User: The target is a death domain-containing protein from Amphimedon queenslandica.

Target sequence: MATNPEELKRAFDRELNITDFRLVWEKAGVLAGRWDSIGILLGISYKKLYEIESETKTARGCLQKVFDCWLSRNYDYKSHGVPTLRMLCNSIKSNSGGADLALAIEIAKEYAINLTSSGKATTSPVDTSSK

Starting minibinder sequence: SKSISLKKLEKAYSELSEEEIEILSDSYNEFKSLVKREGADEESLKAKFFKFLIIAVMNEDDDSVVRALSRLEELVEAQ

In silico complex, binder last:
Amino acid sequence: MATNPEELKRAFDRELNITDFRLVWEKAGVLAGRWDSIGILLGISYKKLYEIESETKTARGCLQKVFDCWLSRNYDYKSHGVPTLRMLCNSIKSNSGGADLALAIEIAKEYAINLTSSGKATTSPVDTSSK
Amino acid sequence: SKSISLKKLEKAYSELSEEEIEILSDSYNEFKSLVKREGADEESLKAKFFKFLIIAVMNEDDDSVVRALSRLEELVEAQ
């Protein structure tokens, strides 16, 4: 089945919010060592990144606060853009190294699949009740 | 089965317009090399198309690139 590029573009540009935190963290939490560069690329101010670092003892905690700040639009989103899958993937892809690109691709696949299949959740394959 | 998928890819690429062939020339070479190295049954080929389409959309490549990739996939699947 051919991929629908218009649906994929809509998935990449779909606005995210705090309810997406769990999925974003589940997929990108492994990048905690890069929390500051990710925060910069997401548009989090240097003042905010400094506050996060000064109040937080671990890289994982810092990245969690970066994603919380980002998904809650606690940054200049009118200048940098509202949270989208495109922004997340670009913040990850801009790190050098093939593993970071592969992770960005896996995140994009997960969101594209979830967004395109959200209307198909009325009967799941694991439900064996009569059709 | 793997050699069948590569023949489908080569035939589909040859059916693209001259413009589409030029647009995809670098990505097609990488795509073909990946298919040769890892093999390409139909499911793995679909996954590779999806990967390249995701990269193009993520990088905000020109719409002509996205359309050309989609056209190539359609031509492969039509065989």

All structures and binding effects here are computed rather than measured.

Is the binder mutant I54A/D63A/S70V predicted to gain affinity over the starting design?

Reply: No, it reduces predicted affinity. These substitutions shrink a hydrophobic side chain in helix 3 and remove a charge and a hydroxyl from helix 4. Neither sequence docks reliably, so contacts cannot explain the decline. The start remains the working design.

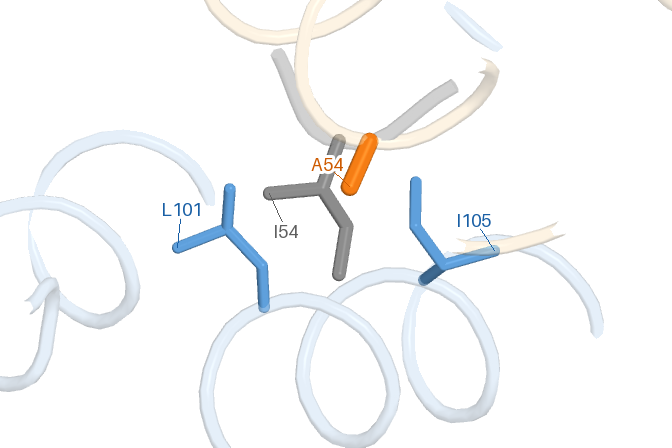
I54A near target L101 and I105, with the old binder superimposed on the new pose, the old side chain gray, the new one orange and target residues blue. These views use one predicted model apiece and draw its polar contacts as dashes; the text counts only contacts that most of the models share.

User: What is your best estimate of whether V57F strengthens, weakens or preserves binding?

Reply: It strengthens binding greatly, by this estimate. A well-defined complex appears, with the new helix 3 phenylalanine nestled against target P5, L8, K9 and F12 and its backbone hydrogen-bonded to target R86. The ring probably fills a largely nonpolar patch that valine is too short to cover. This mutant becomes the working design.

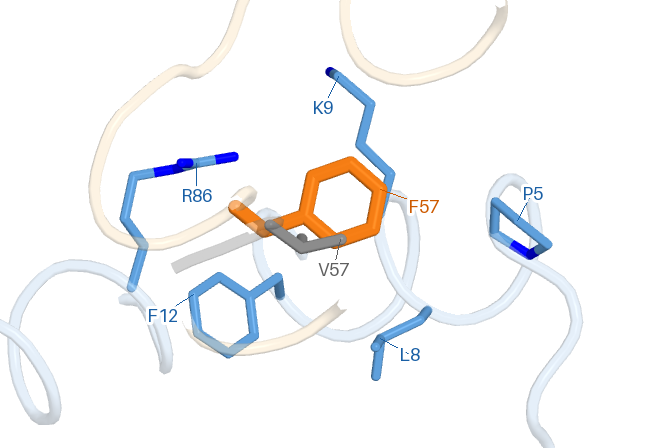
V57F with target P5, L8, K9, F12 and R86.

User: Classify E30Q/F57D/L69F as affinity-enhancing, affinity-reducing or neutral.

Reply: Strongly affinity-reducing, in the prediction, and the binding mode becomes uncertain. E30Q removes the charge behind helix 2's salt bridge to target K93, F57D puts a carboxylate at the nonpolar patch, and L69F enlarges a helix 4 residue resting on target P5. Any of them could contribute.

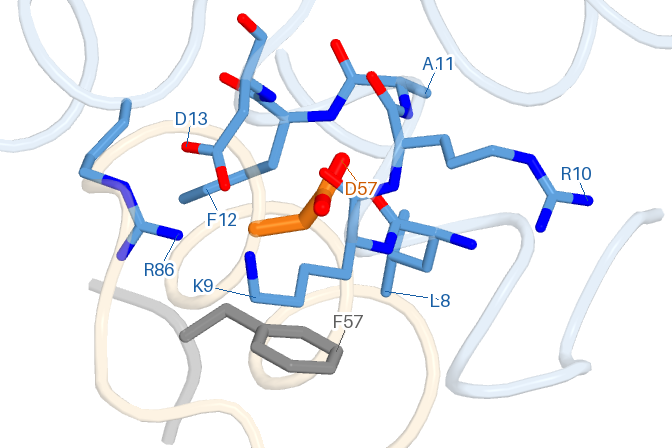
F57D superimposed on the earlier pose, near target L8, K9, F12 and R86.

User: How would you characterise the impact of L34Y/F50E/D61W on the bound state?

Reply: The modelled bound state is greatly destabilised. In helix 2, Y34 extends leucine's contact with target L101 to A102 and I105. In helix 3, F50 lies against target T3, L8 and K109, whereas E50 only grazes A2, T3 and K109. Loop residue 61 goes from skimming target K9 and R86 to leaning on R86, and binder I54 trades target F12 for K109. With gains and losses mixed, the contacts single out no cause.

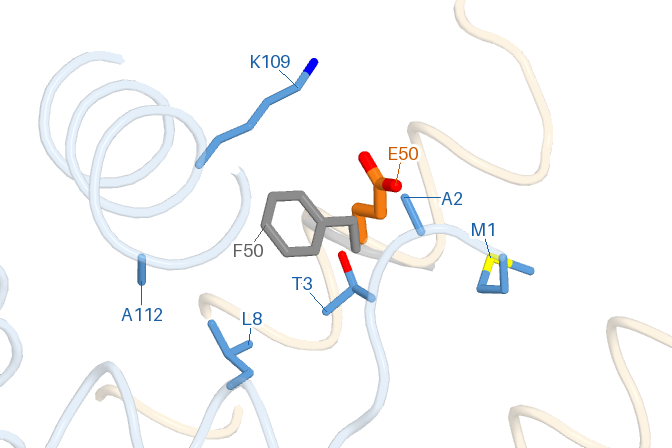
F50E with target A2, T3, L8 and K109.

User: Compared with the working design, does F50E alone improve binding?

Reply: No, predicted binding is on a par. The ring's contacts give way to a salt bridge with target K109, which plausibly compensates, and binder I54 again swaps target F12 for K109. This suggests the previous decline involves L34Y, D61W or the combination. The working design keeps F50.

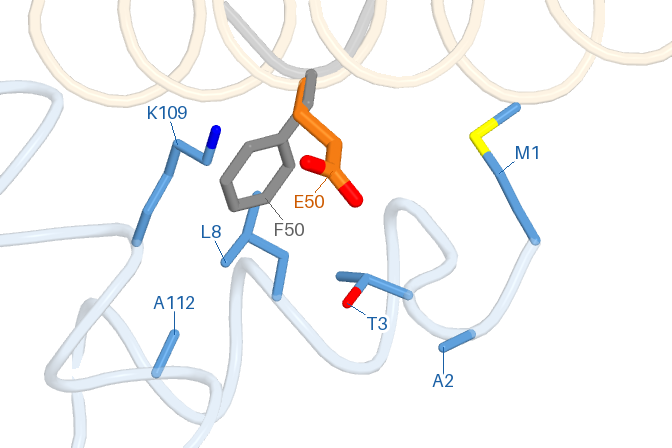
F50E with target T3, L8 and K109.

User: Is F57W a gain-of-affinity substitution?

Reply: No, it sharply reduces predicted affinity, leaving no dependable placement on the target. Tryptophan is also aromatic, but its double ring may be too big for the space phenylalanine occupies among target P5, L8, K9 and F12.

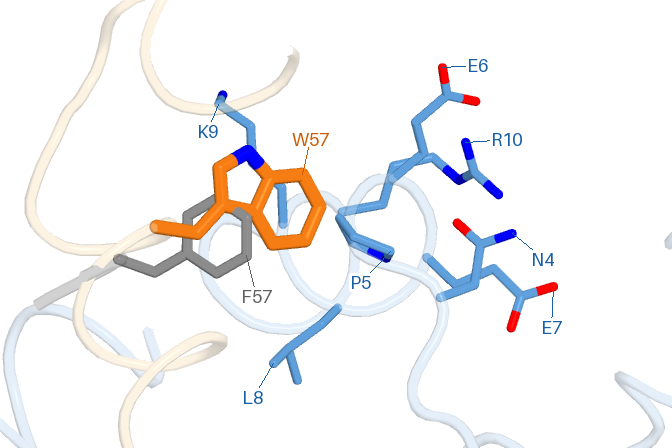
F57W superimposed on the earlier pose, near target P5, L8 and K9.

User: Would you estimate that F49W/I54W/L69Y strengthens, weakens or preserves binding?

Reply: It weakens binding greatly, by this estimate, and the docking is no longer trustworthy. In the working design, helix 3's F49 brushes target P5, L69 rests on that proline, and I54 fits against target F12, I105 and A108. Enlarging all three may crowd the interface, though their effects cannot be separated.

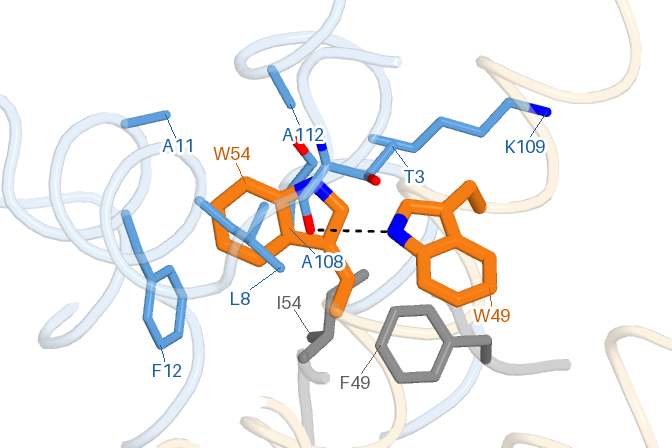
I54W and F49W with target T3, L8, F12, A108 and K109.

User: Classify E30D as enhancing, reducing or neutral for affinity.

Reply: Strongly affinity-reducing, as computed, with no clear binding mode left. Aspartate keeps the negative charge but is one methylene shorter, so it may not reach target K93 to form the salt bridge. Length appears to matter here as well as charge.

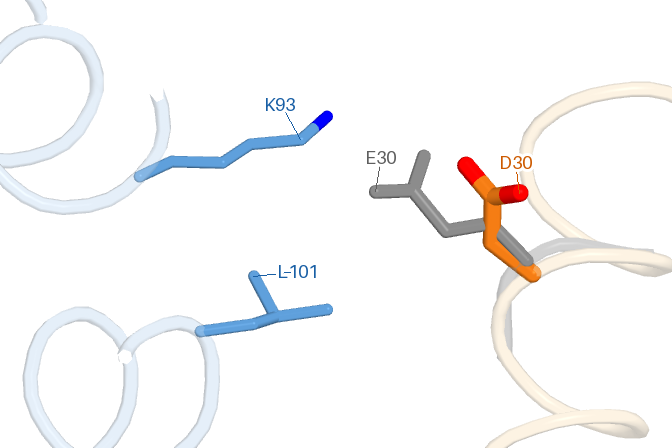
E30D superimposed on the earlier pose, near target K93 and L101.

User: What is the impact of E38F on the bound state?

Reply: The predicted bound state is greatly destabilised and loses its definition. E38, in helix 2, only skims target A102, which hardly explains so large an effect. An exposed ring might be awkward there, or the glutamate might support the binder's own fold.

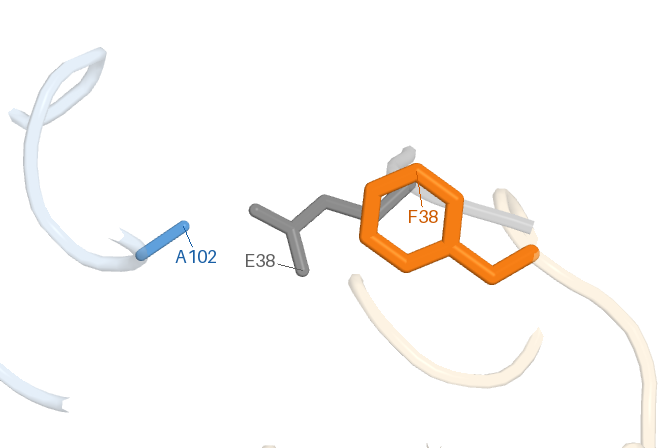
E38F superimposed on the earlier pose, near target A102.

User: Does the F57I version bind better than the working design?

Reply: No, predicted binding declines steeply, with no convincing complex. Isoleucine is hydrophobic, but like the original valine it branches at the beta carbon. That shape suits helices less well and may fit poorly between target P5, L8, K9 and F12.

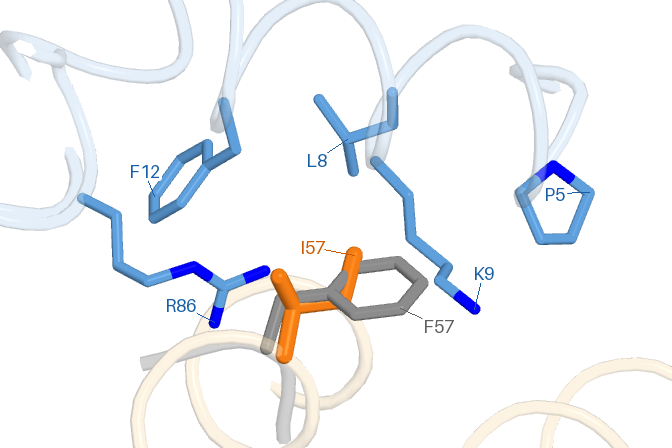
F57I with target P5, L8, K9, F12 and R86.

User: Is L34F/F50E/F57L a gain-of-affinity mutant?

Reply: Yes, predicted affinity improves, and this becomes the working design. F34 reaches beyond target L101 to A102 and I105, while E50 lies along target K109 and forms the salt bridge. L57 retains phenylalanine's partners, including the backbone bond to target R86, consistent with a site that prefers branching farther from the backbone. Binder I54 exchanges target A108 for K109, and binder M58 loses touch with target K93. F50E was neutral alone, but no single substitution can be credited.

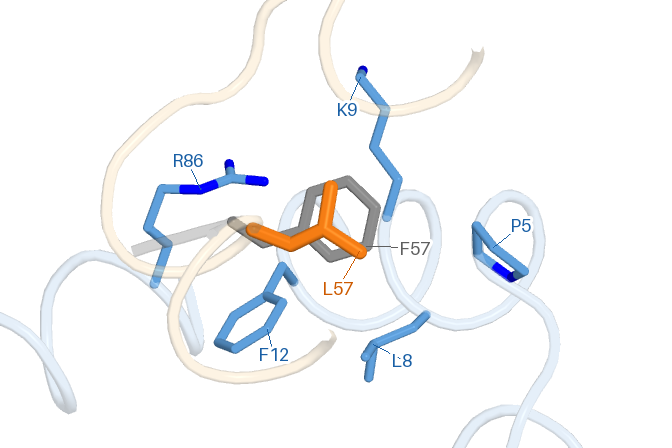
F57L with target P5, L8, K9, F12 and R86.

User: By your best estimate, does E30W/D62G/E77K strengthen, weaken or preserve binding?

Reply: It weakens binding greatly, by this estimate, and the binder's position becomes unclear. Tryptophan cannot replace E30's salt bridge to target K93 and may disturb its contact with L101. Loop residue D62 and helix 4's E77 only graze target K9 and M1, respectively. E30W is thus the natural suspect, though it is not isolated.

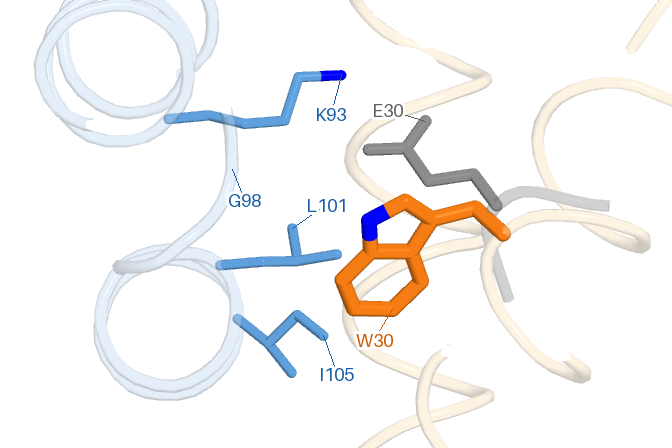
E30W superimposed on the earlier pose, near target K93, G98, L101 and I105.

User: Classify E60W/E73N/E77M by its effect on affinity.

Reply: Neutral, in the prediction, so it is not carried forward. Loop residue 60 merely brushes target R86 either way. In helix 4, E73's contact and E77's faint touch with target M1 both disappear. Binder I54 moves from target L8 and F12 to A108, and D61 loses a backbone hydrogen bond to target K9. The tolerance suggests that the three substituted positions are peripheral.

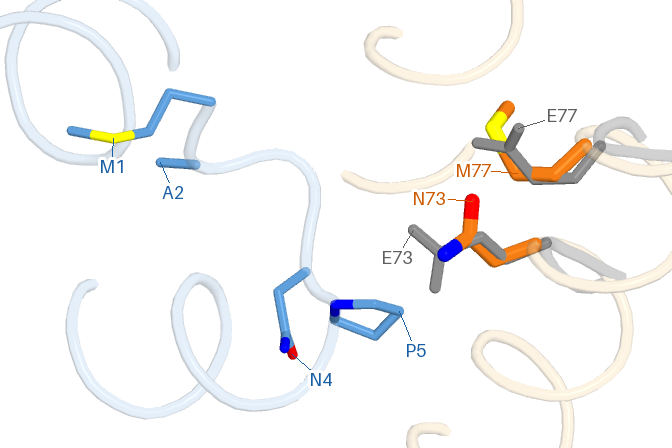
E73N and E77M with target M1, A2, N4 and P5.

User: How does M58D/D62Q/E77Y affect the bound state?

Reply: The computed bound state is greatly destabilised, with no reliable pose. Helix 3's M58 sits among target F12, C89, L101 and A104, its backbone hydrogen-bonded to N90. Burying a short, charged aspartate there is probably costly. D62 and E77 have only marginal contacts, but their substitutions could contribute.

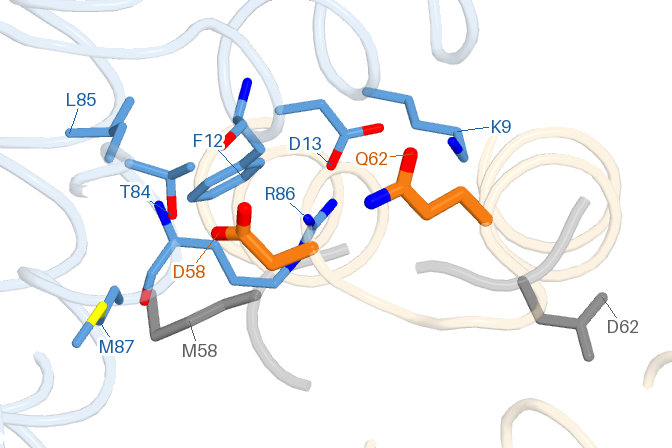
M58D and D62Q superimposed on the earlier pose, near target K9, F12, D13 and R86.

User: Compared with the working design, does K46E/F49M/S70N have improved binding?

Reply: Yes, predicted binding improves, making this the working design. In helix 4, S70 hardly reaches target P5, whereas N70 rests against it and hydrogen-bonds to target E6, as an amide is well suited to do. Binder E73 also settles against P5. Helix 3 positions 46 and 49 make no lasting target contact before or after, so the visible gains are in helix 4, although indirect help remains possible.

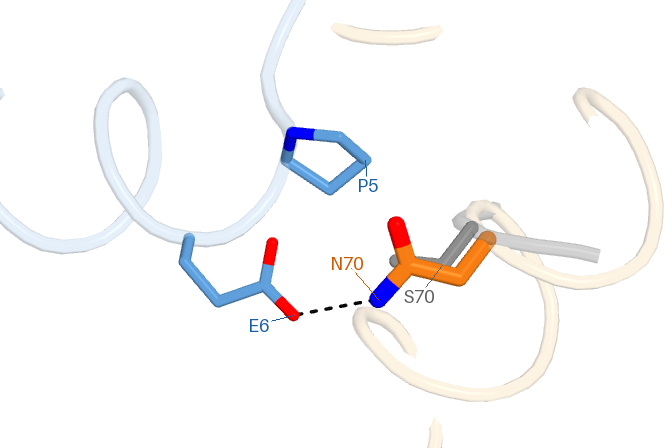
S70N with target P5 and E6.

User: Is M58R a gain-of-affinity substitution?

Reply: No, it greatly reduces predicted affinity, and no credible docking remains. Arginine is long and flexible like methionine, but brings a charge into the nonpolar hollow of target F12, C89, L101 and A104, near positive K93. Together with the aspartate mutant, this suggests the site accepts neither charge.

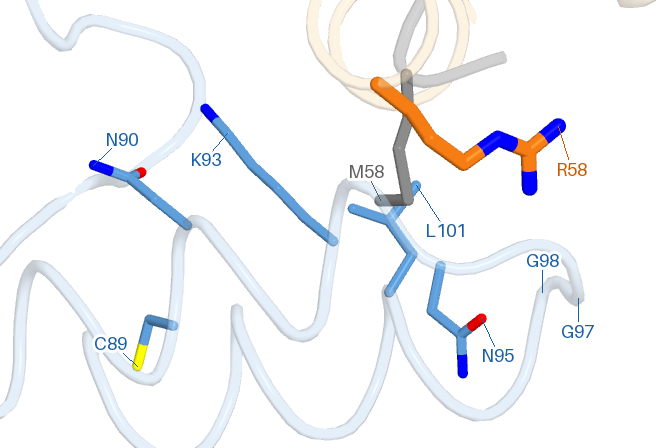
M58R with target C89, N90, K93 and L101.

User: Would you expect R37H to strengthen, weaken or preserve binding?

Reply: It preserves binding, by this estimate. R37, in helix 2, only skims target G98 and L101, and histidine makes no persistent contact, so little seems to be at stake. The working design keeps R37.

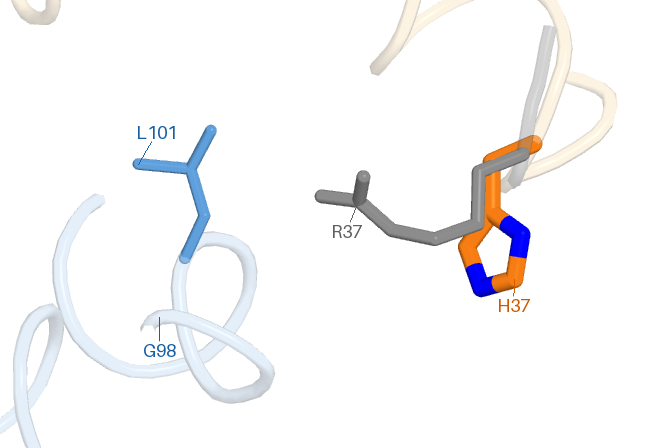
R37H with target G98 and L101.

User: Classify E30K/K51Y/E73Y as affinity-enhancing, affinity-reducing or neutral.

Reply: Strongly affinity-reducing, as modelled. E30K turns the salt bridge with target K93 into a meeting of positive charges. K51Y relieves a similar pairing between helix 3 and target K109 and adds contact with I105, while Y73 only grazes target T3 and P5, loosening glutamate's hold on P5. Binder I55 and M58 also lose target L101, and N59 loses its hydrogen bond to K93. Repulsion at position 30 plausibly opens this side of the interface, though it is not tested alone.

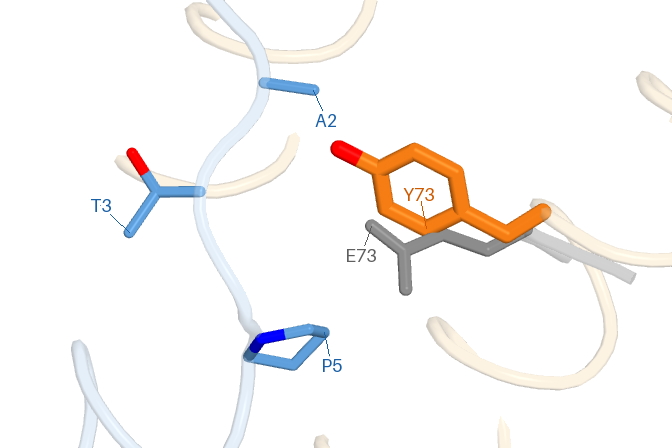
E73Y with target A2, T3 and P5.

User: How would you characterise the impact of F34V/I54M/L69V on the bound state?

Reply: The predicted bound state is greatly destabilised. V34 retains target L101 but loses A102 and I105. M54 keeps target L8 and K109 and gains A108, but gives up F12 and I105. V69 still meets target P5, while binder N70 slips off it and binder K51 moves away from target K109. Thinner hydrophobic coverage, especially of I105, is a likely cause.

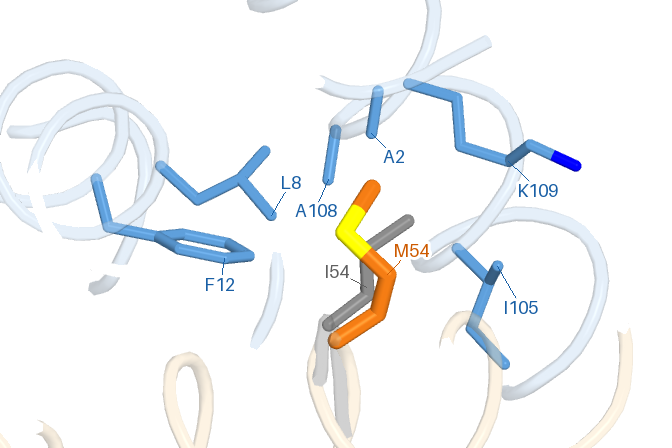
I54M with target L8, F12, I105, A108 and K109.

User: Which design is best overall, and what does this target want from a binder?

Reply: The best carries L34F/K46E/F49M/F50E/V57L/S70N. It is predicted to bind far better than the start, through a confidently modelled interface.

Final sequence: SKSISLKKLEKAYSELSEEEIEILSDSYNEFKSFVKREGADEESLEAKMEKFLIIALMNEDDDSVVRALNRLEELVEAQ

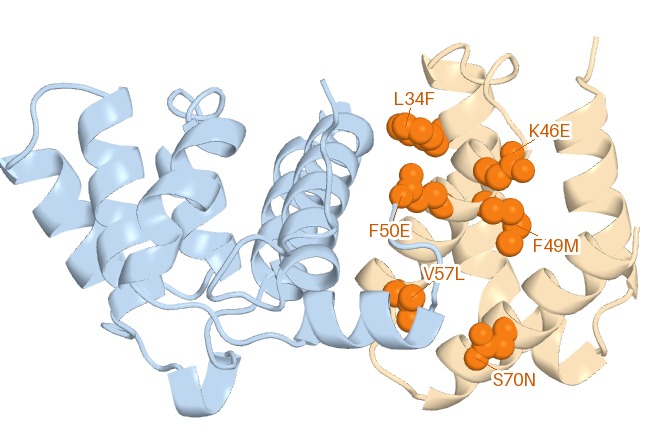
The final complex, with the target pale blue, the binder pale orange and side chains that differ from the start as orange spheres.

The predictions favor a hydrophobic core centred on binder helix 3. Position 57 suits leucine or phenylalanine against target P5, L8, K9 and F12. Methionine at 58 fills the hollow by target F12, C89, L101 and A104, and the backbones of 57 and 58 hydrogen-bond to target R86 and N90. Binder I54, I55 and F34 together cover target L8, F12, L101, A102 and I105, while L53, V66 and L69 gather around target P5.

Around that core, they favor acidic partners for the target's lysines: a full-length glutamate at 30 for K93, D63 for K9, and E50 for K109, although phenylalanine does about as well at 50. Binder N59 and N70 add hydrogen bonds to target K93 and E6. Positions 37, 60, 73 and 77 tolerate at least some change.

They disfavor valine, isoleucine or tryptophan at 57, charge at 57 or 58, phenylalanine at 38, and shortening or removing the acidic side chain at 30. On weaker evidence from combined mutants, they also disfavor replacing I54 or shrinking F34.